Tuning an antibody Fv against Streptococcus anginosus GroES

The surface covered by the starting antibody lay across several strands of the co-chaperonin GroES, their adjoining loops and the C-terminus. It mixed lysines and acidic residues with small nonpolar patches. All structures and binding effects described here were inferred by computation, and none was observed in an experiment.

Target sequence: MLKPLGDRVVLKVEEKEQKVGGFVIAGAGQDATKTAKVVAAGDGIRTLNGELVAPSVKAGDTVLVESHAGIEVKDGEEKYLVVNEANILAIVE

Starting design: VH: EVQLVESGGGLVQPGGSLRLSCAASGFTYSSLSIHWVRQAPGKGLEWVASINTVIDKTYYADSVKGRFTISADTSKNTAYLQMNSLRAEDTAVYYCARRKRSEGLAYWGQGTLVTVSS VL: DIQMTQSPSSLSASVGDRVTITCRASQSIHNFLAWYQQKPGKAPKLLIYSASSLASGVPSRFSGSRSGTDFTLTISSLQPEDFATYYCQQDLSYPYTFGQGTKVEIK

Backbone model:
């Protein structure tokens, strides 16, 4: 299991790729944003005074991110997206 | 107070159509993400459809894909489930539900009964 | 699709008993598991979210735990108002799936 460092957040994207006749649809990226589940969040970033500032999101949240944000990684057969907190636009309720 | 109220259930013949509504109140913003969950008489819970109005995406269970259409009118805080080509196995109480942040489905309506029978 | 296998399908118990209900996921869902209580004629009520977190207003006699893909709902001392049907649900990915339910009846 990935453990994110600092302000990084591990996401599981909710949307699946669209396919037509076995092809990935070119328009799959026409949406500017997507939603994902937060699987894990890092412990945060320390200030110059040594205070730990945790990310504003936590495991279990559904969040809005830009469609191209983050780095895709694999852990076993599962794909995850690792982003910095700054790439998270909003918590979706 | 947050409330979800379903309406539009009733008796319909096989092959017929029905439109369910889920009116939401007590929320402070216009975006609306709603889940439809149904329960056949004496049976368990089955997720049916969801809409995420933030990204304009809809999701359907395989059992209803192509027959049901979920939609929302965010100006009215109301979601809809258009049910076409209804079958006897669609007979159920239909609930609308909504998440509370990281919690599961924390808000539920009281349900509306759909009966599909000759 | 992620299947949720719930057991037992029913049980009989007396007030004061410790009751345990199990739910198994067909693949890893991390902590994306919720437990619901449903009484006859009523909508389901959220009890547990994120596998082990108590929902607001839920008595502390309810608890949830996880071991790998096995999840457990425990009622430490069964009360008269706890006779109901209980469902687990995974909410990691669509389609969101429920277990078949466990009916808890008075002995």
């Amino acid at each position: 299991m990935l453990k994110p460092l600092g302000d990084r957040v591990v996401l599981k994207v909710e949307e699946k790729e669209q396919k037509v006749g076995g092809f990935v649809i070119a328009g799959a990226g026409q949406d500017a944003t997507k939603t994902a589940k937060v699987v894990a969040a890092g412990d945060g970033i320390r200030t110059l005074n040594g205070e730990l500032v945790a990310p504003s999101v936590k495991a279990g949240d559904t969040v809005l991110v830009e469609s191209h944000a983050g780095i895709e990684v694999k852990d076993g057969e599962e794909k995850y997206l690792v982003v910095n907190e700054a790439n998270i636009l909003a918590i979706v309720e | 107070e947050v409330q979800l109220v379903e309406s539009g259930g009733g008796l319909v013949q096989p092959g017929g159509s029905l439109r369910l509504s889920c009116a939401a109140s007590g929320f402070t913003y216009s975006s609306l993400s709603i889940h439809w969950v149904r329960q056949a008489p004496g049976k368990g819970l089955e997720w049916v459809a969801s809409i995420n109005t933030v990204i304009d995406k809809t999701y359907y269970a395989d059992s209803v894909k192509g027959r049901f259409t979920i939609s929302a009118d965010t100006s009215k805080n109301t979601a809809y489930l258009q049910m076409n080509s209804l079958r006897a196995e669609d007979t159920a109480v239909y609930y609308c539900a909504r998440r509370k942040r990281s919690e599961g489905l924390a808000y539920w309506g009281q349900g509306t009964l759909v009966t599909v029978s000759s | 699709d992620i299947q949720m296998t719930q057991s037992p399908s029913s049980l009989s118990a007396s007030v004061g008993d410790r009751v345990t209900i199990t739910c198994r996921a067909s693949q890893s869902i991390h902590n994306f598991l919720a437990w619901y209580q449903q009484k006859p004629g009523k909508a389901p009520k959220l009890l547990i979210y994120s596998a082990s977190s108590l929902a607001s207003g839920v008595p502390s006699r309810f608890s949830g735990s996880r071991s790998g893909t096995d999840f457990t709902l425990t009622i430490s001392s069964l009360q008269p108002e706890d006779f109901a049907t209980y469902y687990c649900q995974q909410d990691l990915s669509y389609p969101y799936t429920f277990g078949q339910g466990t009916k808890v009846e008075i002995k």

Binder residues are marked HC (heavy chain) or LC (light chain), and unmarked residues belong to GroES. Numbering is sequential along each chain rather than following an antibody scheme. A script chose the mutations, and each round was built on and compared with the running best.

Round 1 made HC p.Asn52Arg in CDR-H2, where the asparagine only grazed Thr35. The modelled interaction got stronger, and the variant became the running best. The arginine formed a salt bridge with Glu14, lay against Val92 and Glu93, and hydrogen-bonded to the Glu93 backbone. Its length and positive charge probably let it reach acidic partners that asparagine could not.

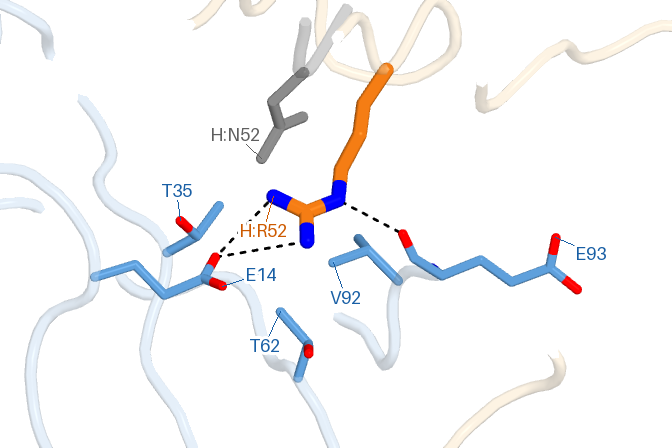
HC p.Asn52Arg is shown with the old side chain in gray, the new one in orange, and target residues Glu14, Thr35, Thr62, Val92 and Glu93 in blue. In every panel, a dashed line is a polar contact in that particular model; the text follows the consensus of the predictions, so the two can differ.

Round 2 combined HC p.Ile55Val, HC p.Tyr59Val and LC p.Tyr94Asn. The isoleucine had rested on Leu64 and Val92, the HC tyrosine had hydrogen-bonded to Glu15 and Thr35, and the LC tyrosine had lain against Glu14, bonding backbone to backbone. Computed binding went down, and the set was dropped. HC Val55 touched Thr35 instead, while neither tyrosine replacement held a lasting contact. The smaller side chains may have left too much surface uncovered.

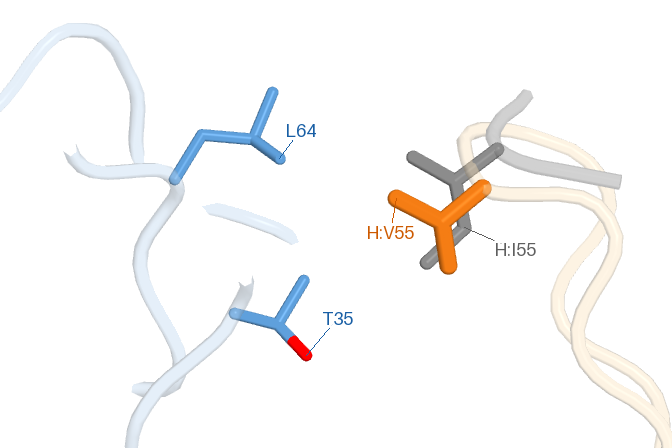
HC p.Ile55Val is shown near Thr35 and Leu64, with the old binder laid onto the new pose.

Round 3 tested LC p.Leu92His alone, replacing a CDR-L3 leucine that leaned on Lys12 and Lys37. The predicted loss was large, and the leucine stayed. The variant could not be placed reliably on the target, so its contacts are unknown. Leucine plausibly fitted the hydrocarbon stems of the lysines better than a rigid, polar ring did.

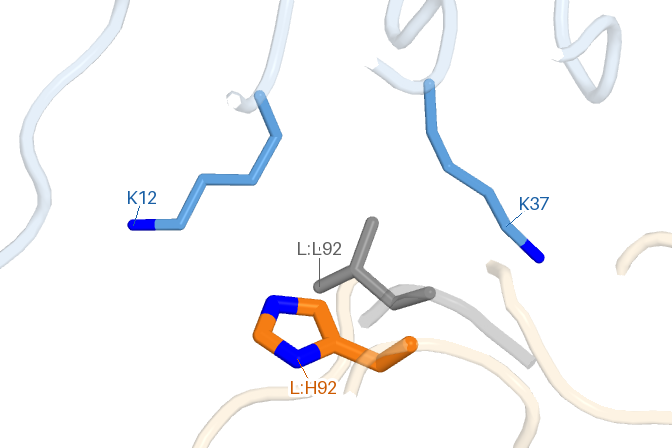
LC p.Leu92His is shown beside Lys12 and Lys37.

Round 4 brought HC p.Ser33Tyr, HC p.Arg99Lys and LC p.Phe32Tyr. The serine had hydrogen-bonded to the Glu93 backbone, the arginine had sat near the similarly charged Lys37, and the phenylalanine had covered Lys37, Val38, Val39 and Gly60. Computed binding fell steeply, so none was kept. No dependable binding geometry emerged. Crowding by either new tyrosine was possible, but no single cause could be identified.

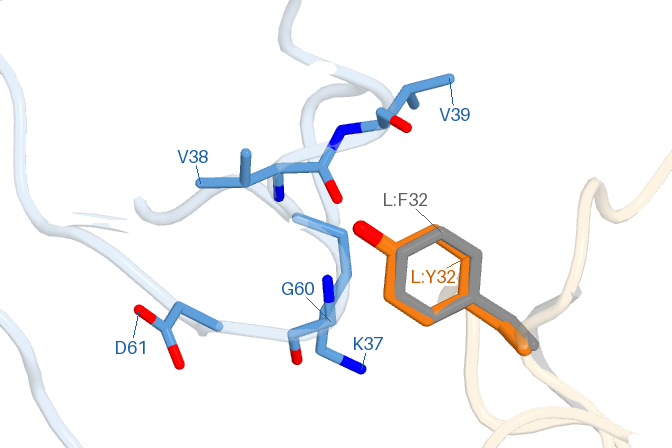
LC p.Phe32Tyr is shown near Lys37, Val38, Val39, Gly60 and Asp61, with the variant laid onto the earlier design's pose.

Round 5 paired HC p.Arg52Thr with HC p.Arg98Gly, replacing arginines that formed salt bridges with Glu14 and Glu93, respectively. The modelled interaction became much weaker, and both arginines were retained. The threonine touched only Val92, and the glycine had no stable partner. Removing both positive charges from this acidic region probably explained the decline.

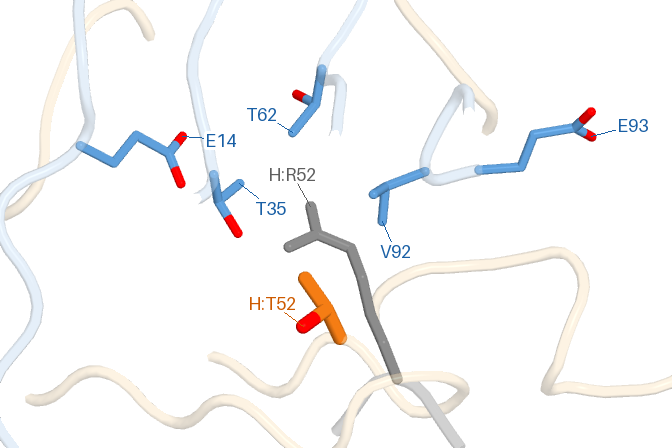
HC p.Arg52Thr is shown with Glu14, Thr35, Thr62, Val92 and Glu93.

Round 6 introduced HC p.Ser31Phe, HC p.Arg99His and HC p.Ser102Gly. HC Ser31 had no lasting contact, HC Arg99 sat near Lys37, and HC Ser102 hydrogen-bonded to Lys58 and touched Gly60. A predicted gain made this the running best. The phenylalanine stayed clear of the target, the histidine brushed Glu93, and the glycine skimmed Lys58, Gly60 and Asp61. Relief of repulsion between HC Arg99 and Lys37 may have helped, although HC Arg52 now lay near that lysine. The contacts did not clearly explain the gain.

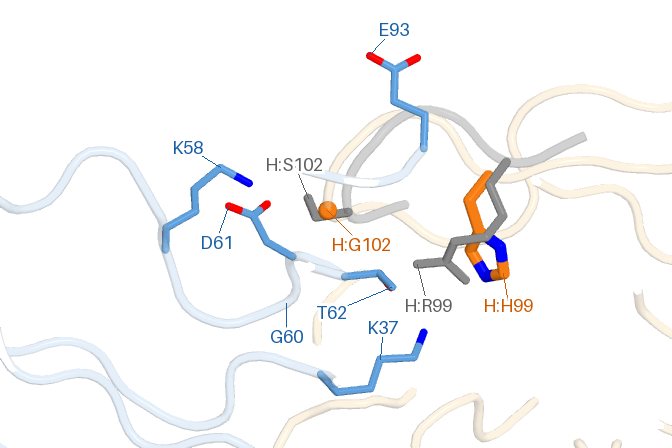
HC p.Ser102Gly and HC p.Arg99His are shown with Lys37, Lys58, Gly60, Asp61, Thr62 and Glu93.

In round 7, LC p.Phe32His and LC p.Leu92Val altered the ring over Lys37, Val39 and Gly60 and the leucine against Lys12. Computed binding dropped sharply, and the pair was discarded. The model found no convincing placement. A more polar ring and a shorter aliphatic side chain could each have eroded the light chain's nonpolar packing.

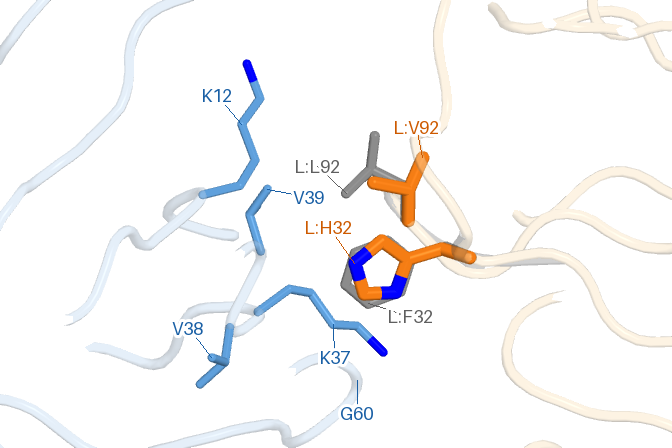
LC p.Phe32His and LC p.Leu92Val are shown near Lys12, Lys37, Val38, Val39 and Gly60, with the variant laid onto the earlier design's pose.

Round 8 made HC p.Tyr59Gln, at a tyrosine that by then only brushed Glu14 and Glu15. The modelled interaction weakened, so the tyrosine remained. Glutamine made similarly faint contact with Glu15 and Lys16, and HC Arg101 came away from Glu93. The local contacts explained little, though the ring may have helped to support CDR-H2.

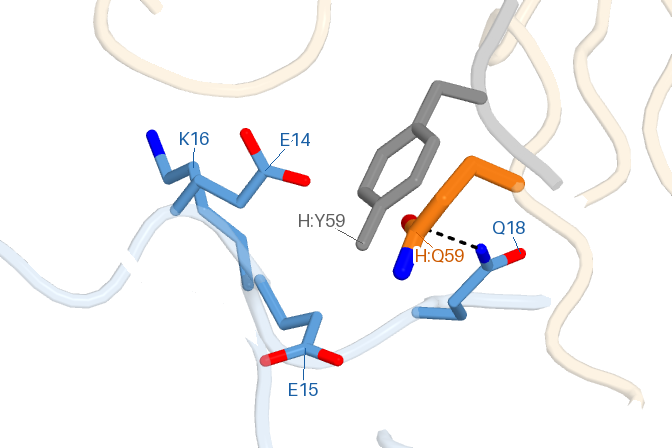
HC p.Tyr59Gln is shown with Glu14, Glu15, Lys16 and Gln18.

Round 9 combined HC p.Ser33Asp, HC p.Lys57Glu and LC p.Leu92Lys. The serine had grazed Val92 and Glu93, the lysine had formed a salt bridge with Asp31, and the leucine had rested on Lys12. The outcome was a large predicted loss, and the set was rejected. No trustworthy complex was obtained. Each mutation could have brought like charges together, at Glu93, Asp31 and Lys12 respectively.

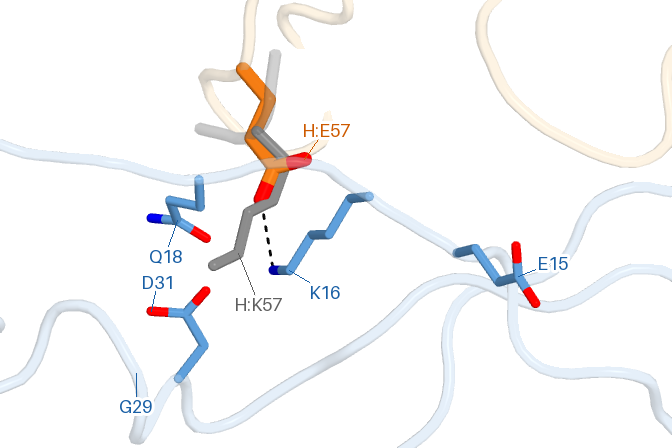
HC p.Lys57Glu is shown with Glu15, Lys16, Gln18, Gly29 and Asp31.

Round 10 paired HC p.Gly102Asn with LC p.Ser28Arg. The CDR-H3 glycine had barely reached Lys58, Gly60 and Asp61, and the CDR-L1 serine had no steady partner. Computed binding went up, and both mutations entered the running best. The asparagine settled against those same residues, hydrogen-bonding to the Ala59 backbone and through its own backbone to Asp61. The arginine formed salt bridges with Asp75 and Glu78 and a hydrogen bond with Tyr80. HC Leu32 and HC Ser33 also gained backbone bonds with Glu93. Either mutation could have contributed, one by fitting an exposed turn and the other by reaching an unused acidic patch.

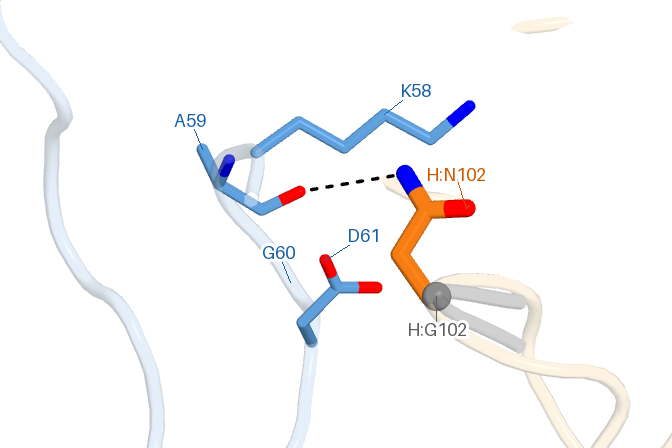
HC p.Gly102Asn is shown beside Lys58, Ala59, Gly60 and Asp61.

Round 11 made HC p.Arg52Tyr, LC p.Phe32Asp and LC p.Asp91Tyr. The arginine had paired with Glu14, the phenylalanine had covered Lys37 through Val39 and Gly60, and the aspartate's backbone had hydrogen-bonded to Lys37. The modelled interaction was far weaker, and nothing was carried forward. The variant's position on GroES was uncertain. A lost salt bridge, a charge on a nonpolar patch and added bulk near Lys37 were all plausible causes.

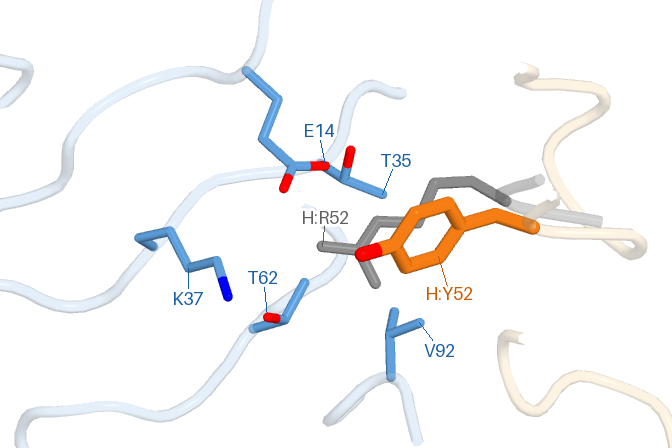
HC p.Arg52Tyr is shown near Glu14, Thr35, Lys37, Thr62 and Val92, with the variant laid onto the earlier design's pose.

Round 12 applied HC p.Asn102Ser and LC p.Arg28Ser to the residues holding the Lys58 to Asp61 turn and the Asp75, Glu78 and Tyr80 patch. Computed binding declined, leaving the running best in place. HC Ser102 still touched Gly60 and Asp61 but lacked the hydrogen bonds, and LC Ser28 engaged nothing steadily. Serine was apparently too short at one or both sites.

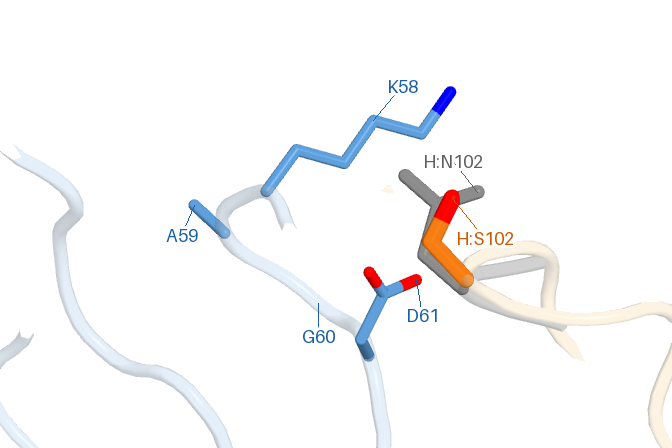
HC p.Asn102Ser is shown beside Lys58, Ala59, Gly60 and Asp61.

Round 13 joined HC p.Arg52Thr with LC p.Arg28Ser, replacing the partners of Glu14 and of Asp75 and Glu78. This gave a predicted loss and was not adopted. The threonine merely grazed Thr35 and Val92, and the serine again had no partner. The missing salt bridges were the likely reason, though their shares could not be separated.

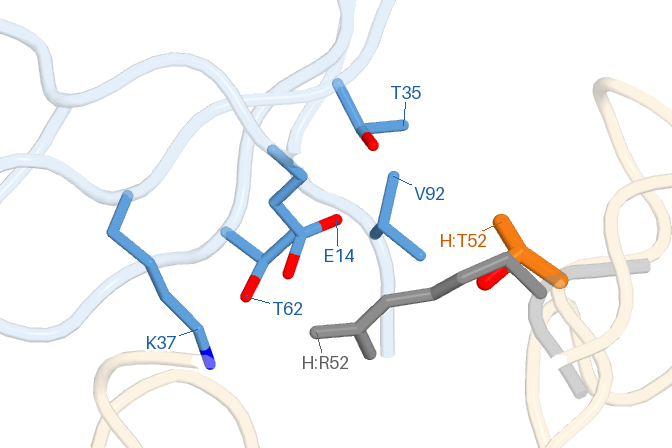
HC p.Arg52Thr is shown with Glu14, Thr35, Lys37, Thr62 and Val92.

Round 14 tested HC p.Arg52Gln by itself, at the arginine that paired with Glu14 while lying near Lys37. The modelled interaction got weaker, and the arginine stayed. Glutamine hydrogen-bonded to Glu14 and Thr35, while HC Tyr59 lost its bond to the Glu15 backbone. Neutral hydrogen bonds seemingly could not replace the salt bridge, even with the like charge near Lys37 removed.

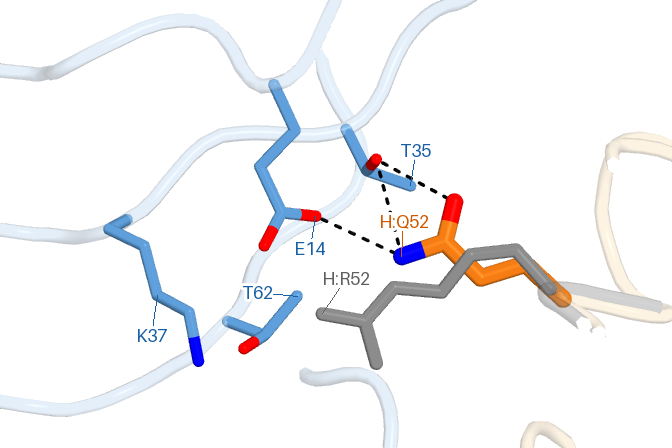
HC p.Arg52Gln is shown with Glu14, Thr35, Lys37 and Thr62.

Round 15 comprised HC p.Arg98Lys, LC p.Phe32Ile and LC p.Tyr96His. The arginine had brushed Glu93, the phenylalanine had covered Lys37 through Val39 and Gly60, and the tyrosine had hydrogen-bonded to Lys37. Computed binding was essentially unchanged, and the running best stood. The lysine still brushed Glu93, the isoleucine lightly touched Val38, Val39 and Gly60, and the histidine held no contact. A new salt bridge from LC Asp91 to Lys37 may have offset the lost contacts, and isoleucine at least kept its site nonpolar.

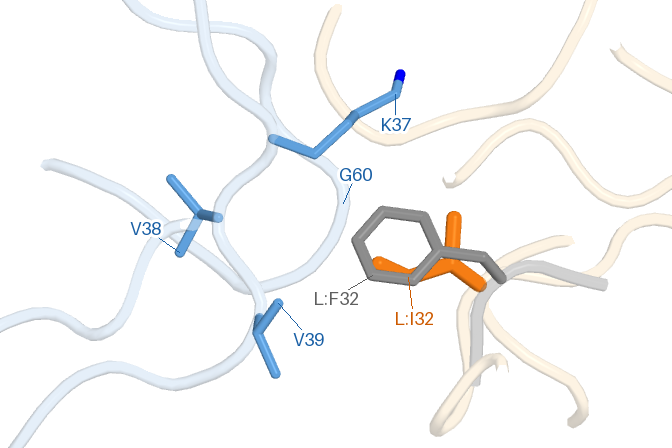
LC p.Phe32Ile is shown with Lys37, Val38, Val39 and Gly60.

Round 16 made HC p.Ser33Ala, HC p.Asn102Gly and LC p.Tyr96Leu. The serine had bonded backbone to backbone with Glu93, the asparagine had held the Lys58 to Asp61 turn, and the tyrosine had bonded to Lys37. A large predicted loss ruled the set out. The alanine rested on Glu93, the glycine only skimmed the turn, and the leucine had no lasting partner. Hydrogen bonds lost at all these sites probably outweighed the new links from HC His35 and HC Arg52 to Glu93.

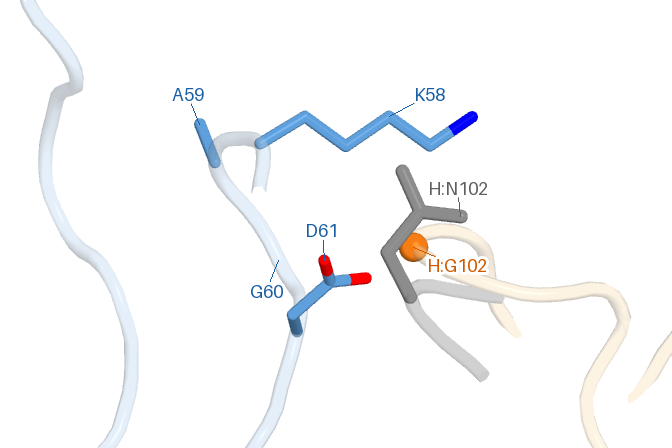
HC p.Asn102Gly is shown beside Lys58, Ala59, Gly60 and Asp61.

Round 17 combined HC p.Arg98Leu, HC p.Asn102Gly and LC p.Leu92Gly, at residues that had respectively brushed Glu93, held the turn and rested on Lys12. Computed binding went far down, and the variant was set aside. HC Leu98 made no steady contact, HC Gly102 grazed Gly60, Asp61 and Glu93, and LC Gly92 only brushed Lys37. Stripping side chains from both the turn and the Lys12 contact probably cost much of the fit.

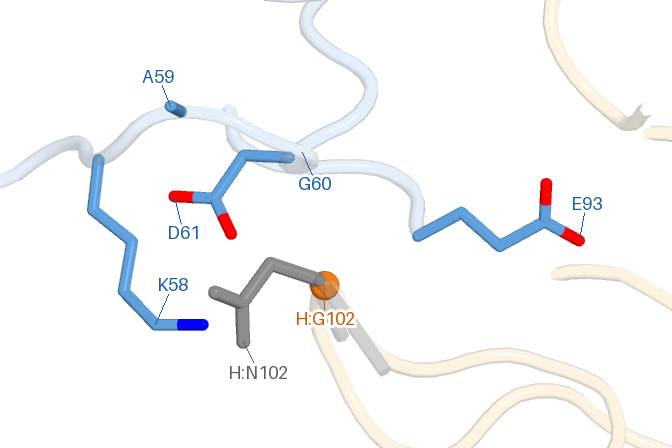
HC p.Asn102Gly is shown with Lys58, Ala59, Gly60, Asp61 and Glu93.

The best design overall came from round 10. Relative to the start, it carried HC p.Ser31Phe, HC p.Asn52Arg, HC p.Arg99His, HC p.Ser102Asn and LC p.Ser28Arg. Its predicted binding was far stronger, and its interface was modelled with confidence.

Final design: VH: EVQLVESGGGLVQPGGSLRLSCAASGFTYSFLSIHWVRQAPGKGLEWVASIRTVIDKTYYADSVKGRFTISADTSKNTAYLQMNSLRAEDTAVYYCARHKRNEGLAYWGQGTLVTVSS VL: DIQMTQSPSSLSASVGDRVTITCRASQRIHNFLAWYQQKPGKAPKLLIYSASSLASGVPSRFSGSRSGTDFTLTISSLQPEDFATYYCQQDLSYPYTFGQGTKVEIK

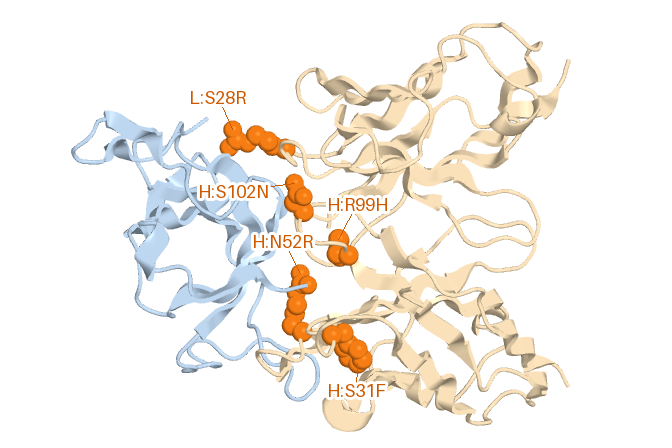
The whole final complex is shown with the target in pale blue, the binder in pale orange and the side chains that differ from the start as orange spheres.

The predictions favored long, positive side chains facing the acidic sites of GroES. The clearest case was HC Arg52 at Glu14, which outdid both asparagine and glutamine in single mutations. LC Arg28 at Asp75 and Glu78, and HC Asn102 with its hydrogen bonds to the Lys58 to Asp61 turn, were favored as a pair. HC Arg101 also formed a salt bridge with Asp61, and the HC Leu32 and HC Ser33 backbones held Glu93.

Elsewhere, the favored designs supplied nonpolar or aromatic cover: LC Leu92 on Lys12, LC Phe32 on Lys37 through Val39 and Gly60, LC His30 on Met1, Val39 and Tyr80, HC Val54 on Leu64 and Val92, and HC Tyr59 beside Glu15. Every variant that replaced LC Leu92 showed a large predicted loss, though only histidine was tested alone. With less certainty, since the mutations came in groups, the predictions also argued against polar side chains at LC position 32, bulk or negative charge at HC position 33, and removing the positive charge at HC position 98 near Glu93.